Mutating a minibinder against a CPXCG motif-containing cysteine-rich protein from Pseudomonadota

Target: MKELTEKSISCPYCGETIEVLIDSTDLDEEYIEDCQVCCKPINFLVSESIDGEITVSVYSEDDAY

Starting binder, 83 residues: SQAEAEALIRRVVRRKRPAFYRLIGFAVAEGDPGLREIVEERMERFRRRMLKRLGGDPRLRRLFLRMYERLRAEIMAVLAALQ

Structure prediction before any mutation:
């Protein structure tokens, strides 16, 4: 099922749990969105699991790899 | 559904309002001379990515743009008052 959804993630910089918007057009993309709390740039990688669920990986610039 | 997507758009834009105020606060505290340019860039990035996600649905795009433009006008007015 492909539709706009919100996902909860933990900011890799400040640790705050934030909700982010994810869509199927984000699949297989790496992109940057700022944390709404600390304003630091979070790297996002959106992928699809074997079961068809969309998963979100987040990491800081220091963890880029 | 359409109604769920509209509620999501409203929630997302509403959440962005305090985030932009936080960005302004950080930049002011640091004495950043490019405050307006930074805020404009971040707002434009938000606009572009949202429109990409909304695709070609004209009703959702119009709702988002209406709310976005109101927020942008508010933020730009705040920046003007700081200048």
């Amino acid at each position: 099922m492909k539709e706009l959804t919100e996902k909860s993630i933990s900011c890799p910089y400040c640790g705050e749990t934030i909700e982010v918007l994810i869509d199927s057009t984000d699949l297989d993309e790496e992109y940057i969105e700022d944390c709404q709390v600390c304003c630091k740039p979070i790297n996002f990688l959106v992928s699809e699991s074997i079961d068809g669920e969309i998963t979100v990986s987040v990491y800081s610039e220091d963890d880029a790899y | 559904s359409q109604a769920e997507a509209e509620a999501l758009i409203r929630r997302v834009v509403r959440r962005k309002r305090p985030a932009f105020y936080r960005l302004i606060g950080f930049a002011v505290a640091e004495g950043d001379p490019g405050l307006r340019e930074i805020v404009e860039e971040r707002m434009e990035r938000f606009r572009r990515r949202m429109l990409k996600r909304l695709g070609g649905d004209p009703r959702l795009r119009r709702l988002f743009l209406r709310m976005y433009e109101r927020l942008r006008a508010e933020i730009m007015a705040v920046l003007a008052a700081l200048q």

The target site combines acidic residues (E6, D26, E33, D34), exposed leucines (L4, L21) and a cysteine-bearing turn from C35 to C39. The binder's first helix runs past target E6 and L21 to the turn, while its second helix presents basic side chains to the acids from D26 to D34. All structures and outcomes here are model predictions, not experimental results. Mutations always refer to the binder.

Step 1 evaluates A19P+F26Y. This binder is predicted to bind about as strongly as the starting design. In the first helix, P19 keeps alanine's contact with target Q36 and adds C39, while Y26 loses phenylalanine's contacts with target C38 and C39. Gains and losses may cancel, and neither mutation is kept.

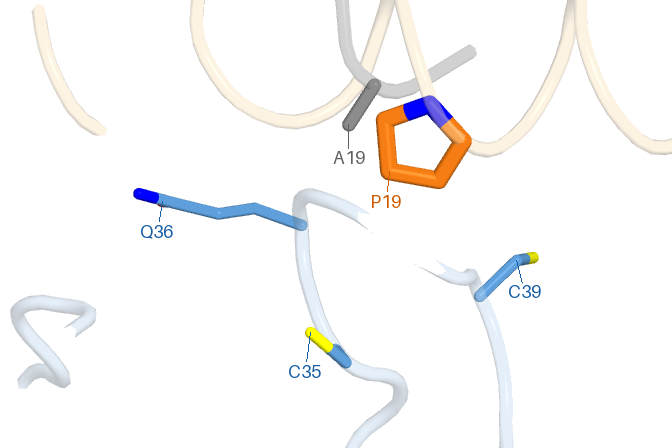
A19P beside target C35, Q36 and C39, with the old side chain gray, the new one orange and target residues blue. These views use one predicted model apiece and draw its polar contacts as dashes; the text counts only contacts that most of the models share.

Step 2 tries R11N+L23Y, which may well bind less tightly than the best design so far, according to the prediction. R11 forms a salt bridge with target E6 and L23 rests against target C39, but the variant cannot be placed reliably. Lost charge or added bulk could be responsible. Both mutations are dropped.

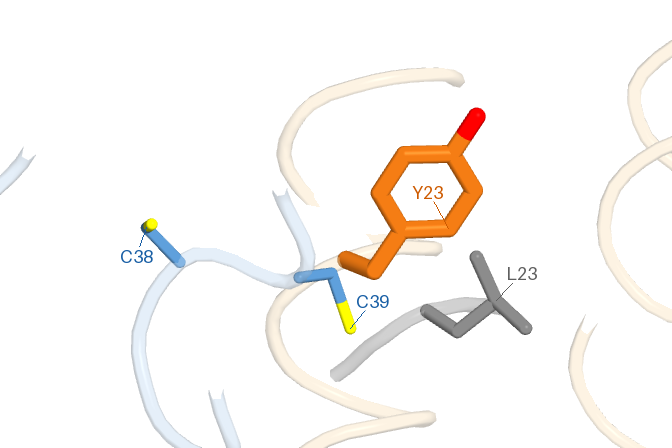
L23Y beside target C38 and C39.

In step 3, engineered into the best design so far, K16Y is predicted to preserve binding. K16, in the first helix, has no persistent target contact. Tyrosine hydrogen-bonds to the backbone of target D34 and leans on Q36, while binder F26 loses target C39. With no clear net gain, the starting design stays.

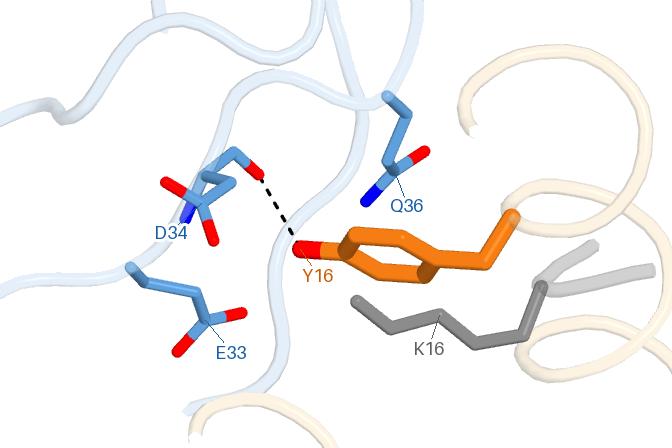
K16Y beside target E33, D34 and Q36.

Step 4 assesses M50F+K52L; in the model, the binder greatly underperforms the best design so far. In the second helix, M50 touches target L21, and K52 bonds to the backbone of target T25 and pairs with E29. No dependable binding arrangement emerges. Leucine cannot make those polar bonds, and a rigid ring may fit worse than methionine. The pair is discarded.

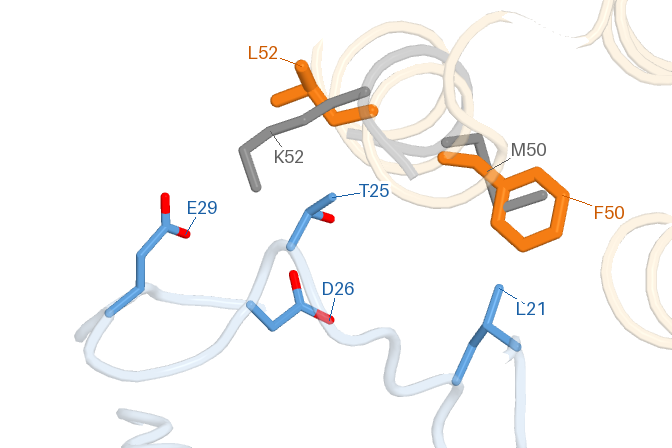
M50F+K52L laid onto the earlier design's pose, beside target L21, T25, D26 and E29.

If the binder undergoes L8Q+L54W, in step 5, its complex is expected to form far less readily. L8, in the first helix, sits against target L4, E6 and L21, and L54, in the second, grazes target L4. The variant's placement is uncertain. A polar amide and a large ring may suit this leucine patch poorly, and neither is retained.

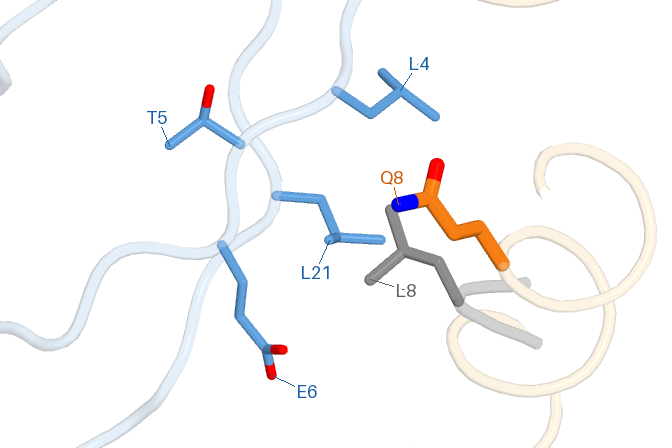
L8Q beside target L4, T5, E6 and L21.

Step 6 evaluates E4R+K16Y. This binder is predicted to bind more strongly than the best design so far. Near the start of the first helix, E4 has no steady partner, whereas R4 hydrogen-bonds to the backbone of target L4. Y16 bonds to the backbone of target D34 and lies against D34 and Q36. Since K16Y alone was neutral, the gain points to E4R, by itself or with the tyrosine, plausibly because positive charge suits this acidic target. Both carry forward.

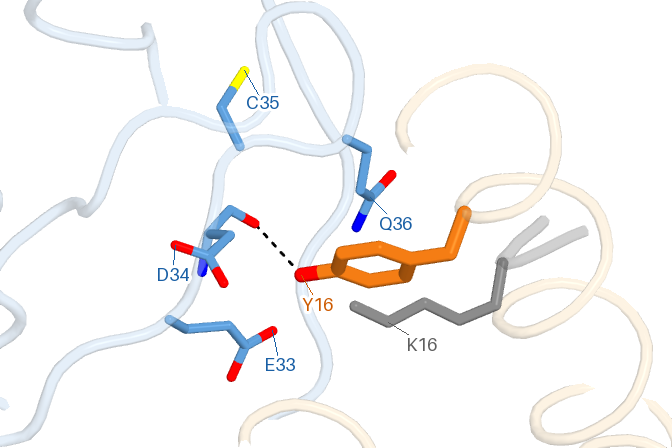
K16Y beside target E33, D34, C35 and Q36.

Step 7 tries R22K+R53A, which may well bind far less tightly than the best design so far, by prediction. R22 bonds to the backbone of target Q36 and V37. R53, in the second helix, bonds to target Y31 and the L21 backbone, touches L21 and D23, and forms salt bridges with D26 and E33. No reliable complex results. Alanine cannot replace that network, though R22K may also contribute. Both are dropped.

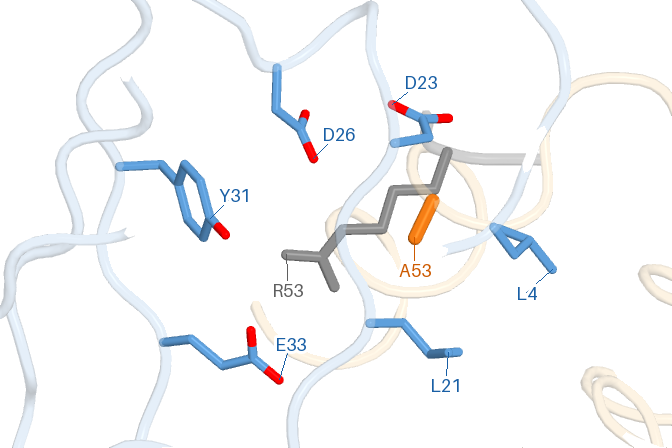
R53A beside target L4, L21, D23, D26, Y31 and E33.

In step 8, introduced into the best design so far, G56Q is expected to preserve binding. The position lies in a loop after the second helix, and neither residue holds a target contact, which probably explains the indifference. Glycine stays.

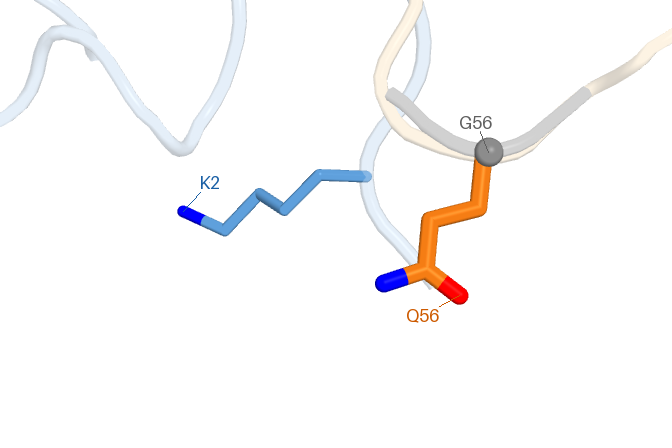
G56Q near target K2.

Step 9 assesses S1A+Y16D; the modelled binder falls far short of the best design so far. S1, at the chain's tip, has no steady contact, whereas Y16 engages target D34 and Q36. The variant finds no convincing position. The likelier cause is a short, negative side chain facing target E33 and D34. Neither mutation is kept.

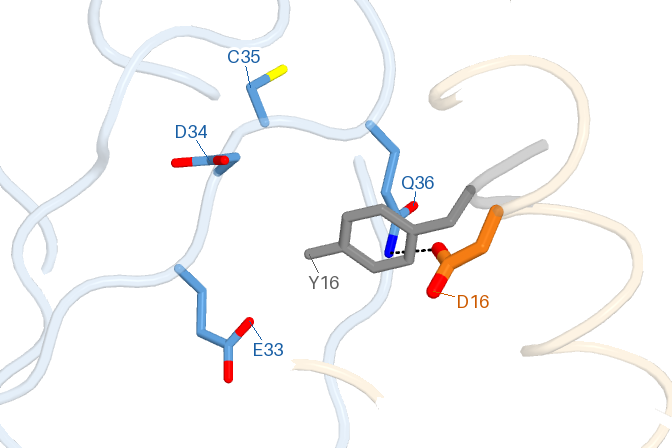
Y16D beside target E33, D34, C35 and Q36.

If the binder undergoes A5K+R53K, in step 10, its complex is predicted to form more readily. Position 5, in the first helix, has no lasting contact before or after. K53 gives up the hydrogen bond to target Y31 but keeps arginine's contacts with L21, D23, D26 and E33. Binder R49 and K52 gain salt bridges to target E33 and D26, respectively. Extra positive charge or a better arrangement of basic side chains may help, but the credit cannot be divided. Both carry forward.

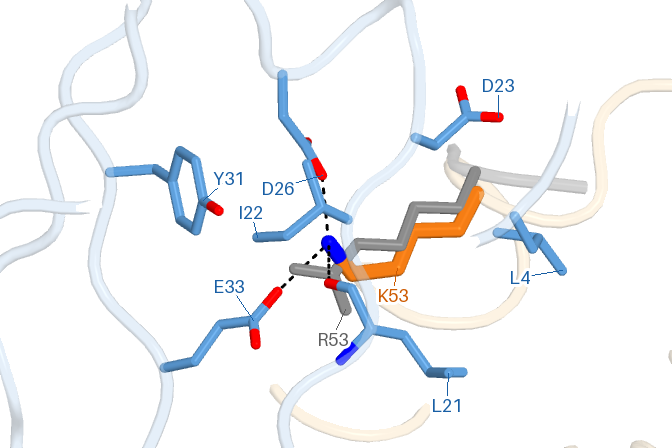
R53K beside target L4, L21, I22, D23, D26, Y31 and E33.

Step 11 evaluates L8Y. This binder is predicted to bind more weakly than the best design so far. Tyrosine keeps leucine's contact with target L21 but loses E6. Although salt bridges form elsewhere, binder R4 lets go of target E3 and L4, and binder V12 of target L21. The ring may be pushing the helix away, and it is not kept.

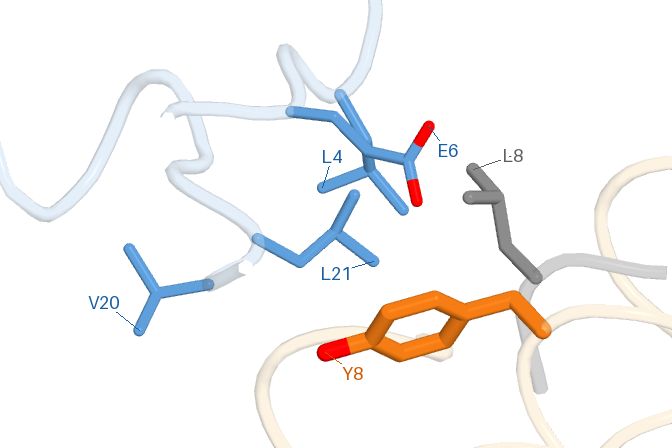
L8Y beside target L4, E6, V20 and L21.

In step 12, taken alone, L8A may well bind more tightly than the best design so far, the model suggests. Leucine touches target E6 and L21, while alanine only brushes L21. However, binder K5 now pairs with target E3 and rests on L4, and binder R4 trades its salt bridge with target E3 for a bond to that residue's backbone. A small side chain seems to let the helix settle closer. L8A carries forward.

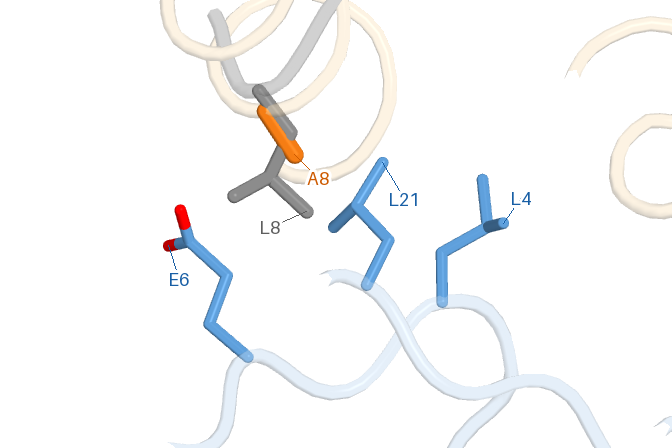
L8A beside target L4, E6 and L21.

In step 13, engineered into the best design so far, Y16L is predicted to loosen binding sharply. Tyrosine's contacts with target D34 and Q36 give way to a complex that cannot be modelled reliably. Lysine served earlier without steady contacts, so the lost hydrogen bond is an incomplete explanation; this spot may prefer a long side chain with a polar tip. Y16 stays.

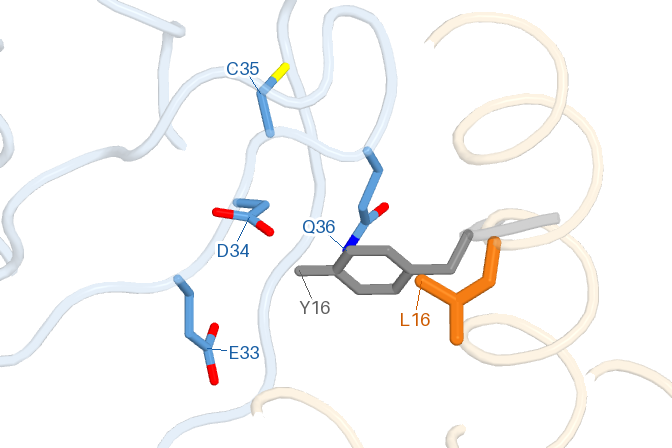
Y16L beside target E33, D34, C35 and Q36.

Step 14 assesses R22E+R49E; in prediction, the binder badly underperforms the best design so far. R22 holds target V37, while R49, in the second helix, lies on target Y31 and pairs with D26 and E33. No trustworthy placement remains. Glutamate cannot donate R22's backbone hydrogen bond and would probably repel R49's acidic partners. Both reversals are dropped.

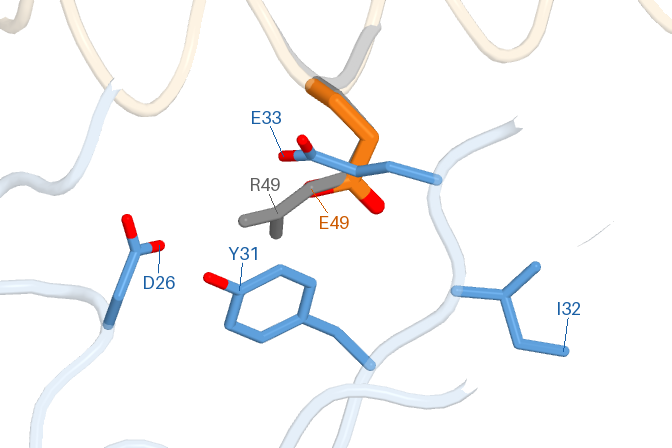
R49E laid onto the earlier design's pose, beside target D26, Y31, I32 and E33.

If the binder undergoes A8W+R11K, in step 15, its complex is expected to form far less readily. W8 reaches target L4, E6 and L21, and K11 keeps the salt bridge to target E6 while adding E19. Yet binder R4 loses its bonds to the target backbone, and binder K5 its pairing with target E3. As with L8Y, bulk may displace the start of the helix, although R11K is not tested separately. Neither is kept.

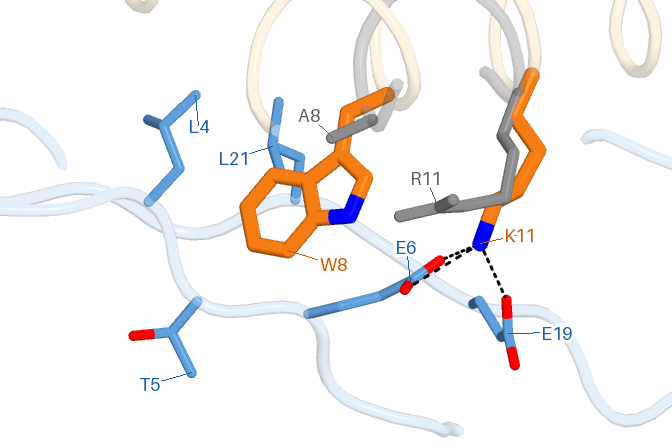
A8W+R11K beside target L4, T5, E6, E19 and L21.

Step 16 evaluates A8Y+K53E. This binder is predicted to bind far more weakly than the best design so far, and its position is unresolved. A ring replaces the alanine beside target L21, and an acid replaces the lysine paired with target D26 and E33. Crowding and repulsion probably both contribute, and the pair is discarded.

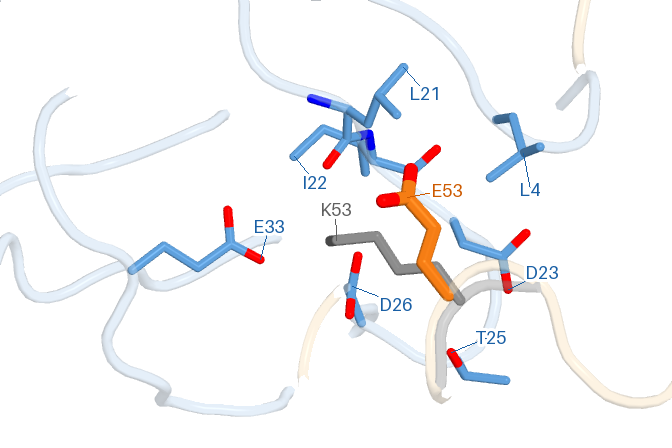
K53E laid onto the earlier design's pose, beside target L4, L21, I22, D23, T25, D26 and E33.

The best design overall comes from step 12 and carries E4R+A5K+L8A+K16Y+R53K. It is predicted to bind far better than the start, with a confidently modelled interface.

Final binder: SQARKEAAIRRVVRRYRPAFYRLIGFAVAEGDPGLREIVEERMERFRRRMLKKLGGDPRLRRLFLRMYERLRAEIMAVLAALQ

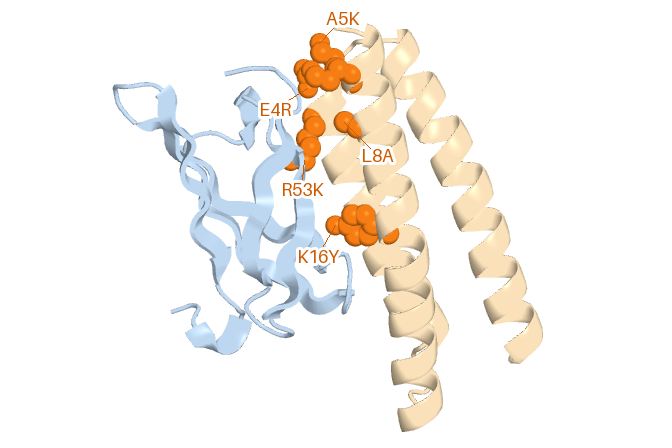
The whole final complex, with the target pale blue, the binder pale orange and side chains that differ from the start as orange spheres.

Against this target, the predictions favor basic side chains facing the acids: binder R11 and R15 at target E6, R42 and R45 at D34, and R49 and K53 at D26 and E33. They also favor binder R4 and K5 near target E3 and L4, with a small residue at binder position 8. Position 16 suits tyrosine, which reaches target D34 and Q36. The best model retains nonpolar contacts from binder V12 and M50 to target L21 and from F20 and L23 to target C39, plus backbone hydrogen bonds from binder R22 and K52 to target V37 and T25. The predictions argue against large rings at position 8 and leucine at 16, and, from paired mutations only, against acids at 16, 22, 49 or 53 and alanine at 53.